Designing a nanobody against an MmcQ/YjbR family protein

The target is an MmcQ/YjbR family DNA-binding protein from a Chloroflexota bacterium.

Target sequence: MPEFTHDPEMEPVLDNLMAGMPHVTKGKMFGYPGYKVNGKLAVGLFDVGLTAKVGAEKAQEVIGQPGVQAFEPMPGRVWKDWVHIVEDNLDDYAKHRALYEFAVQYVAENG

Starting nanobody, numbered sequentially along the chain: DVQLQASGGGSVQAGGSLRLSCVASQNLLDFTMLGWYRQVPGSQRERVALIRPGGEIYAGSVEGRFTISRDNAKNSIYLQMNNLKPEDSAVYYCRASNDEVYWGQGTQVTVSS

Predicted structure:
């Protein structure tokens, strides 16, 4: 598997977005900062932006909206339950707050 | 410590070009991401262009007009800015990162209509 990368500048952005969310713990998976629910990653850093596990139905619904794309961590391998959120302006990550909240609830309910 | 020295800003009329330069105090290969950000007063910094393991990424507002490049022998990162528009006016910051993020001083770009 290729080694994942992340932008360290996004860690404070993620921390601020996740502040006050219930039932999350900050952790690391494969060296990447992320927020977990019941030990499973819900929202984390990837490449230049963020990933969120929202389930296949929600992912299919939101992929293609501005800043929201399919999560393809390996070439040719889309992780259907996940989206990749990329914004040019750091302020715009807050526009996706409902999606981060959805991811936390989704992982809490579905593991 | 890592130091980044940005230069090349200035005032130009719309449609003009500028080339920004950033010299790092150490080997560029020590970093996983290299790039340029910009900031107008009252806003967060906007990513303009970044070199990282997946290649180059550009802000949608500058794609096709700006080109990021690097010269490892000179420890330098460049931003060629063509067809400049008034909305490109900002302080431009070069940035390098590995486990830490390092910022240069800003260089002002002012584009008049």
């Amino acid at each position: 598997m290729p080694e994942f990368t992340h932008d360290p500048e996004m860690e404070p952005v993620l921390d601020n977005l996740m502040a006050g969310m219930p039932h999350v713990t900050k952790g690391k998976m494969f060296g990447y900062p992320g927020y977990k629910v019941n030990g499973k990653l819900a929202v984390g850093l990837f490449d230049v932006g963020l990933t969120a596990k929202v389930g296949a139905e929600k992912a299919q619904e939101v992929i293609g909206q501005p800043g929201v794309q399919a999560f393809e961590p390996m070439p040719g391998r889309v992780w259907k339950d996940w989206v990749h959120i990329v914004e040019d302006n750091l302020d715009d990550y807050a526009k996706h707050r409902a999606l981060y909240e959805f991811a936390v609830q989704y992982v809490a309910e579905n593991g | 410590d890592v130091q980044l020295q940005a230069s090349g800003g200035g005032s130009v009329q719309a449609g003009g070009s500028l080339r920004l330069s950033c010299v790092a105090s150490q080997n560029l290969l020590d970093f996983t991401m290299l790039g340029w950000y910009r900031q107008v007063p009252g806003s967060q910094r906007e990513r303009v262009a970044l070199i990282r393991p997946g290649g180059e990424i550009y802000a949608g507002s500058v794609e096709g007009r700006f080109t990021i490049s690097r010269d490892n022998a000179k420890n330098s990162i460049y931003l060629q800015m063509n067809n400049l528009k008034p909305e490109d006016s900002a302080v431009y910051y070069c940035r390098a990162s590995n486990d830490e993020v390092y910022w240069g001083q800003g260089t002002q770009v002012t584009v008049s209509s």

All structures and binding effects described here are computed predictions, not measurements.

1. The first design makes two mutations, M33F in CDR1 and G54M in CDR2. The nanobody's M33 rests against target H6 and D7, while G54 has no lasting contact. The design scores above the start and becomes the working design. F33 keeps both contacts and adds target D47 and V48, M54 reaches target F46 and D47, and the nanobody's S97 now meets target P8. The larger side chains probably bury more surface, though neither can be credited alone.

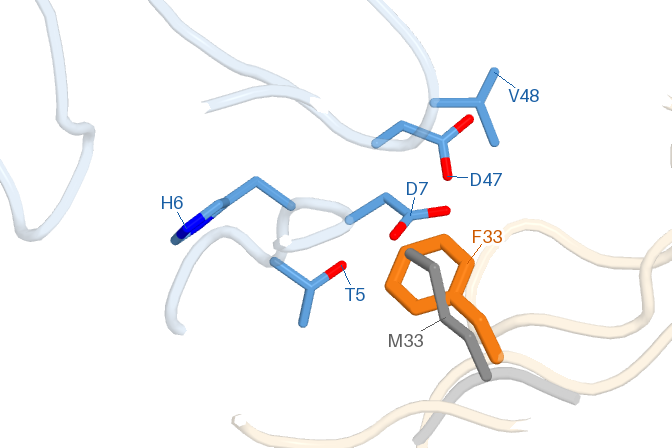
M33F beside target H6, D7, D47 and V48, with the old side chain gray, the new one orange and target residues blue. In every panel, a dashed line is a polar contact in that particular model; some don't hold up in repeat predictions, and the text doesn't count them.

2. F33V replaces the ring that lies against target H6, D7, D47 and V48. This design scores far below the working design, and no reliable binding pose is predicted. Valine is hydrophobic too, but probably too short to span both stretches of the target.

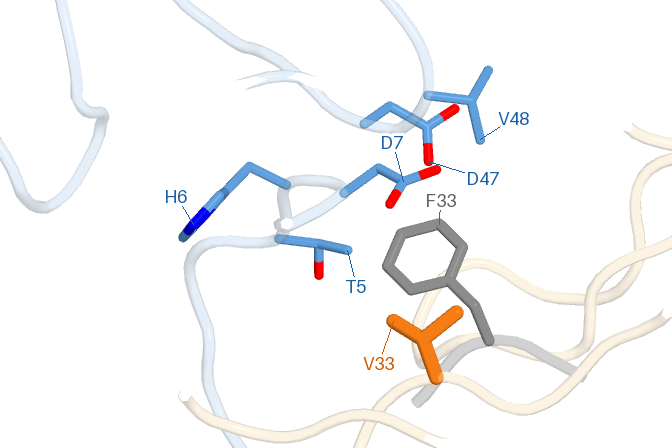
F33V with target H6, D7, D47 and V48.

3. Next come F33W and two CDR2 mutations, P53E and A59E. F33 covers target H6, D7, D47 and V48, P53 touches target T5, and A59 touches target D88. The result scores far below the working design, with no dependable pose. The glutamates may be repelled by this acidic surface, or tryptophan may be too bulky.

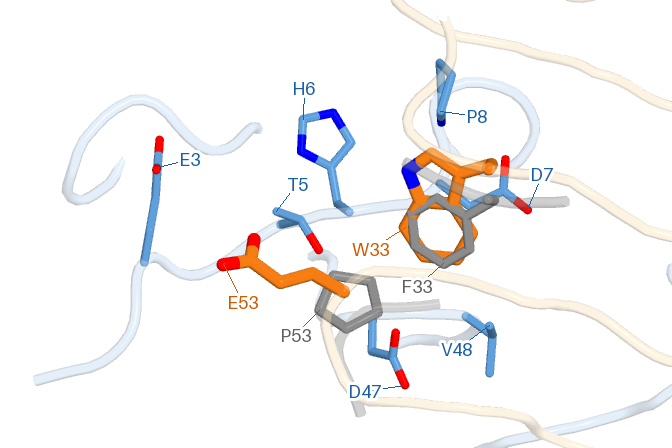
F33W and P53E with target T5, H6, D7, D47 and V48.

4. L50I and R52M both fall in CDR2. L50 only grazes target D7 and V48, whereas R52 lies against target D47 and forms a salt bridge with it. The pair scores far below the working design, and its placement on the target is uncertain. Methionine cannot pair with a carboxylate, so the lost charge is a likely cause, although L50I may contribute.

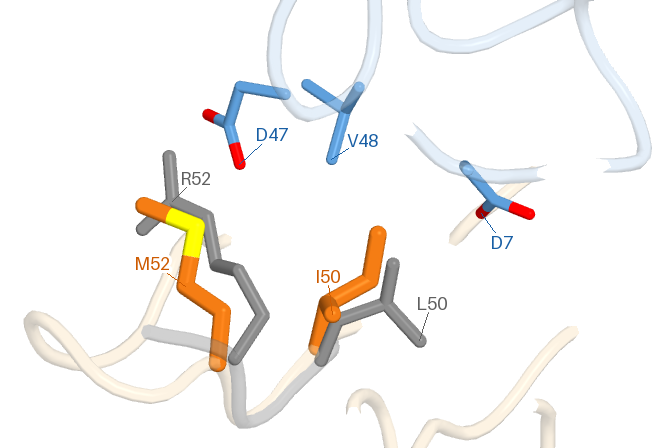
R52M and L50I, overlaid on the working design's pose, with target D7, D47 and V48.

5. M54N alters the side chain against target F46 and D47, and A59V the one against target D88. Together they score far below the working design and yield no trustworthy pose. Asparagine is shorter and more polar than methionine and may cover F46 poorly, but valine's branching next to the backbone could also be responsible.

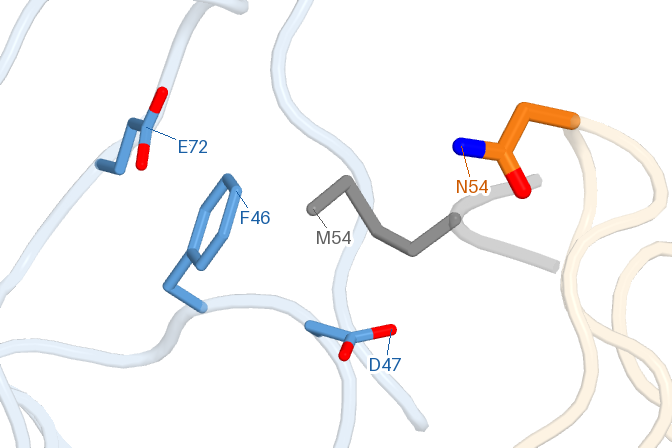
M54N, overlaid on the working design's pose, with target F46, D47 and E72.

6. F33M restores the original methionine against the patch around target H6 and D7, and S97D changes a CDR3 residue touching target P8. The design scores far below the working design, without a convincing pose. Since the start has a predicted interface with M33, the new aspartate is a suspect: it would add negative charge near target D7 and E9.

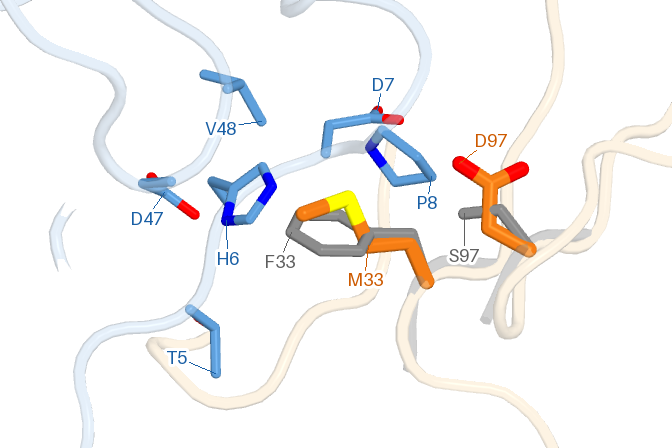
F33M and S97D, overlaid on the working design's pose, with target H6, D7, P8, D47 and V48.

7. A59L enlarges the alanine that sits against target D88. It scores above the working design and is carried forward. L59 still contacts D88, perhaps covering more of it. Meanwhile the nanobody's F33 leaves target V48, and its Q44 loses packing and a hydrogen bond with target D91, so the contacts alone do not explain the gain.

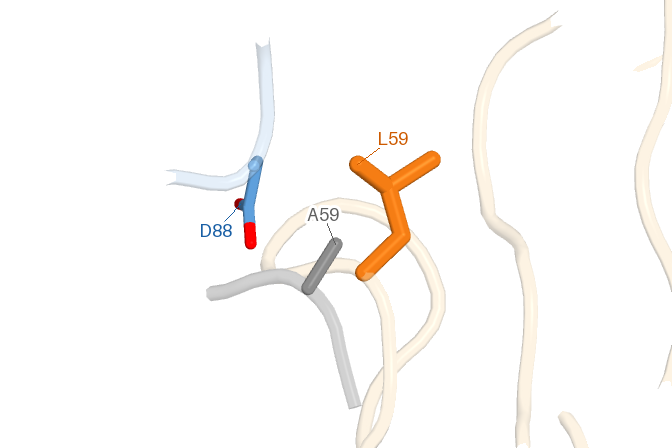
A59L with target D88.

8. F33Y adds a hydroxyl to the ring against target H6, D7 and D47, and R52M replaces the arginine paired with D47. Scoring far below the working design, this combination has no reliable pose. It shares R52M with design 4, which strengthens the case for the salt bridge and leaves tyrosine's own effect unknown.

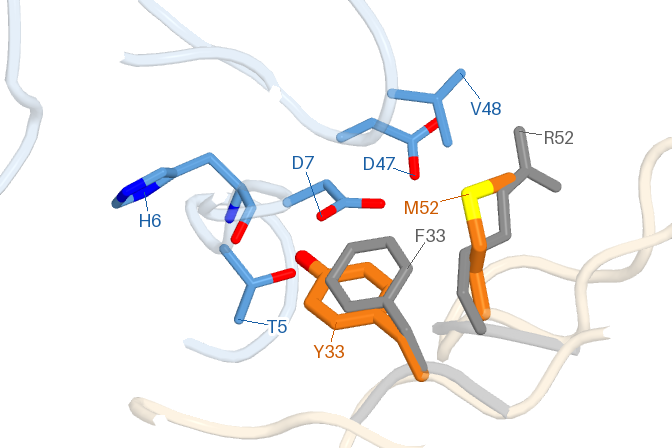
F33Y and R52M, overlaid on the working design's pose, with target H6, D7 and D47.

9. In CDR3, R95N replaces the arginine that forms a salt bridge with target D7. On its own, this mutation scores far below the working design and leaves the pose unresolved. Asparagine has neither the charge nor the reach of arginine, and the pairing with D7 probably needs both.

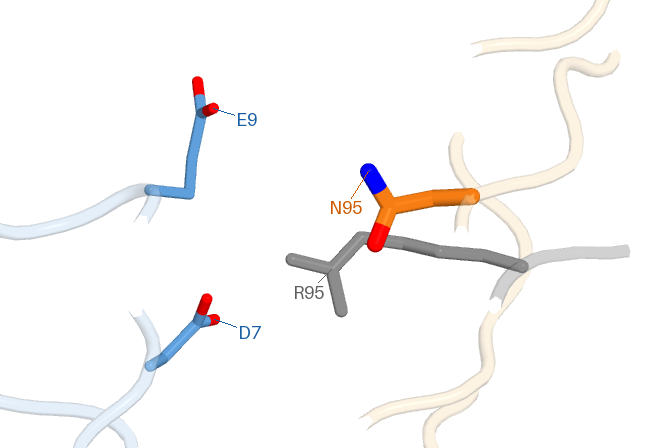
R95N with target D7 and E9.

10. This design combines M54Y, I57M and D99F. M54 contacts target F46 and D47, I57 in CDR2 brushes target V48 and V86, and D99 in CDR3 brushes target P8. It scores below the working design. Y54 keeps methionine's contacts, adds target T5 and hydrogen-bonds to the backbone of target E3 and T5. M57 settles against V48, while F99 stays marginal. Target T5 trades the nanobody's T32 for F33, and the nanobody's Q44 regains target D91. The added contacts do not account for the decline, so a busier interface need not mean better predicted binding.

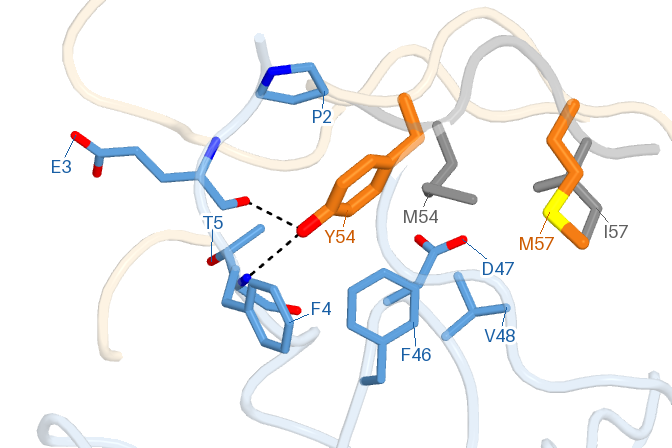
M54Y and I57M with target E3, T5, F46, D47 and V48.

11. N98F and D99E change two CDR3 residues that only skim target P8. The outcome is a design that scores below the working design. Both new side chains remain at the fringe of P8, so the aromatic ring gains little. The salt bridge from the nanobody's framework R47 to target D88 disappears, though its part in the decline is unclear.

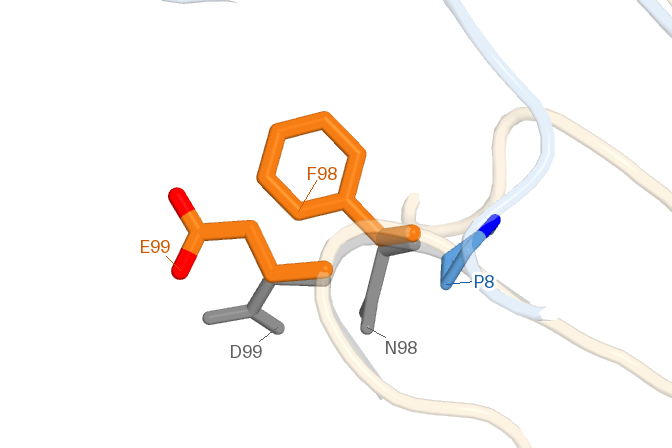
N98F and D99E with target P8.

12. R52H, L59Y and D99L replace, respectively, the partner of target D47, the leucine on target D88 and a residue grazing target P8. The three score far below the working design, and no credible pose emerges. Histidine is shorter than arginine and mostly neutral, so a lost salt bridge is again plausible, though tyrosine's bulk may also matter.

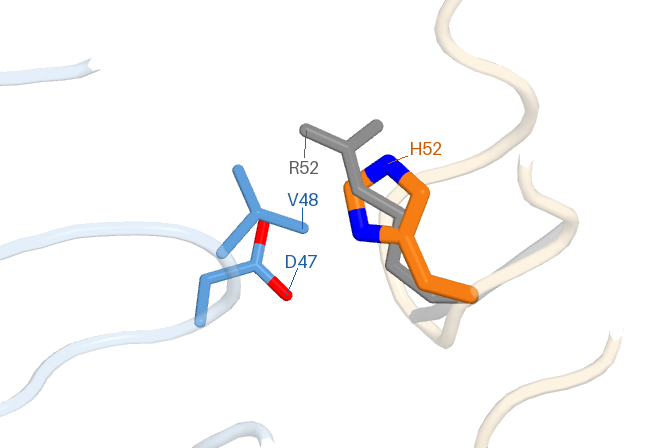
R52H with target D47 and V48.

13. T32H changes a CDR1 residue resting on target T5. With it come P53V, which has slight contact with target P2 and T5, and S97A, which has slight contact with target P8. This set scores above the working design and takes its place. H32 stays on T5, while V53 and A97 only brush T5 and P8. The nanobody's framework Y37 gains contact with target E9, and its R47 loses the salt bridge to target D88, which therefore seems dispensable. A small shift in fit may explain the gain, but no single mutation can claim it.

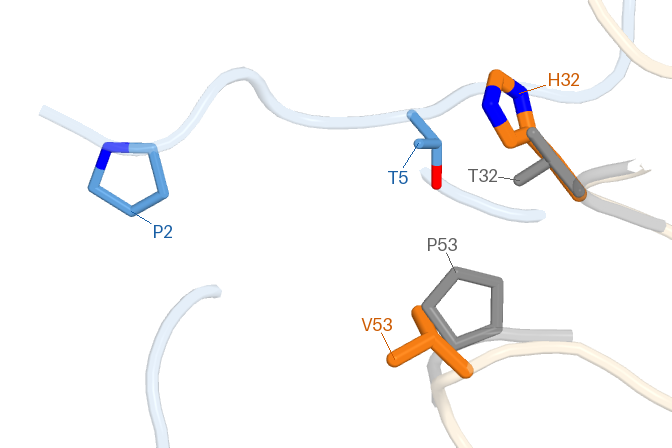
T32H and P53V with target P2 and T5.

14. L29S affects a CDR1 residue with no persistent target contact, while N98D and D99T affect the two skimming target P8. The design scores about level with the working design, which is retained. S29 remains clear of the target, D98 grazes target H6 and P8, and T99 grazes P8. These positions probably bury too little surface for such substitutions to matter much.

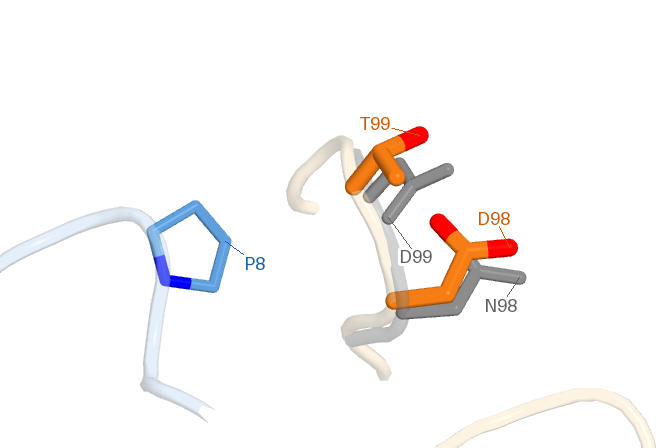
N98D and D99T with target P8.

15. Y58F, L59I and V101I are all conservative mutations. In CDR2, Y58 lightly touches target D88 and L59 lies against it, while V101 in CDR3 rests on target P8. The design scores far below the working design, and its pose cannot be assigned with confidence. Isoleucine at 59 branches next to the backbone, like the valine in design 5, hinting at a shape preference. The other two mutations could equally be responsible.

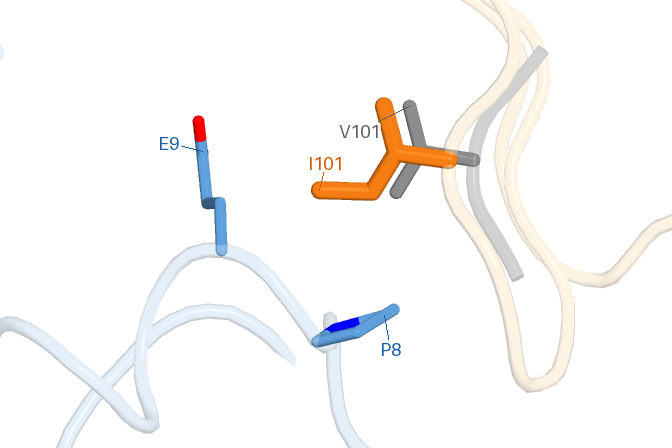
V101I with target P8 and E9.

16. F33M is now joined by N98G and E100D in CDR3. F33 contacts target H6, D7 and D47, N98 brushes target P8, and E100 has no regular contact. This variant scores far below the working design. M33 touches the same three residues, G98 still brushes P8 and D100 stays away, but the nanobody's Y37 loses target E9. These modest differences hardly explain so large a drop. Methionine may fill the site less well than a ring, or glycine may loosen the loop.

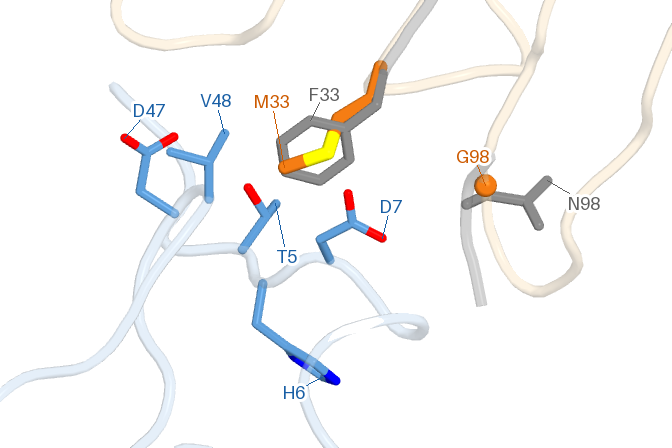
F33M and N98G with target H6, D7 and D47.

17. R52S and R95P replace the arginines paired with target D47 and D7, and M54V shortens the side chain on target F46 and D47. The design scores far below the working design, with no reliable pose. Neither salt bridge can form, which agrees with the earlier losses at these positions, and proline may also distort the backbone at the base of CDR3.

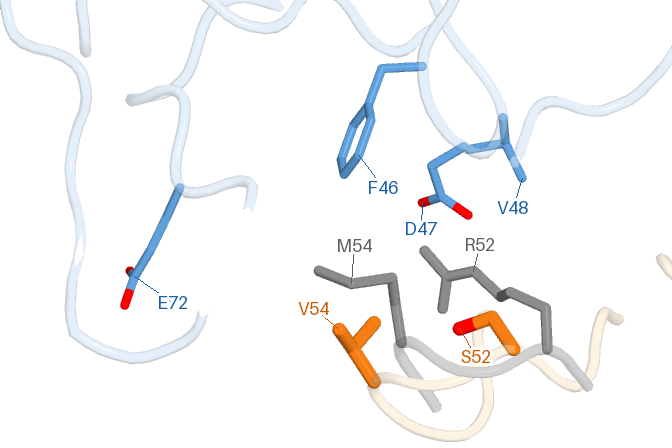
R52S and M54V, overlaid on the working design's pose, with target F46, D47, V48 and E72.

The best overall is design 13, which carries T32H, M33F, P53V, G54M, A59L and S97A. It scores far above the start, and its interface is predicted with confidence.

Final sequence: DVQLQASGGGSVQAGGSLRLSCVASQNLLDFHFLGWYRQVPGSQRERVALIRVMGEIYLGSVEGRFTISRDNAKNSIYLQMNNLKPEDSAVYYCRAANDEVYWGQGTQVTVSS

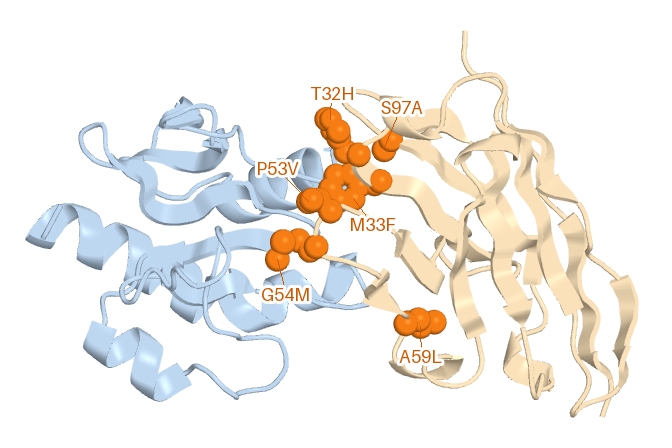
The final complex, with the target pale blue, the nanobody pale orange and side chains that differ from the start as orange spheres.

Against this acidic, largely loop-built site, the predictions favor two long, positive side chains on the nanobody: R95 for target D7 and R52 for target D47. The evidence is most direct for R95, since R52 is only ever changed alongside other residues. They also favor hydrophobic packing, with phenylalanine at 33 against target H6, D7 and D47, methionine at 54 against target F46 and D47, and leucine at 59 against target D88.

Around this core, the nanobody's H32 meets target T5 and its V101 meets target P8. The framework contributes too: Y37 hydrogen-bonds to target E9, R47 lies against target V48, and the backbone of G60 hydrogen-bonds to target D88. Nanobody positions 29, 98 and 99 accept some polar substitutions, but designs with bulky hydrophobic residues at 98 or 99 show no predicted benefit.

The predictions argue against removing either salt-bridging arginine or shrinking F33 to valine. More tentatively, because these mutations come in combinations, they disfavor other replacements for F33 or M54, new acidic residues at 53, 59 or 97, and valine, isoleucine or tyrosine at 59.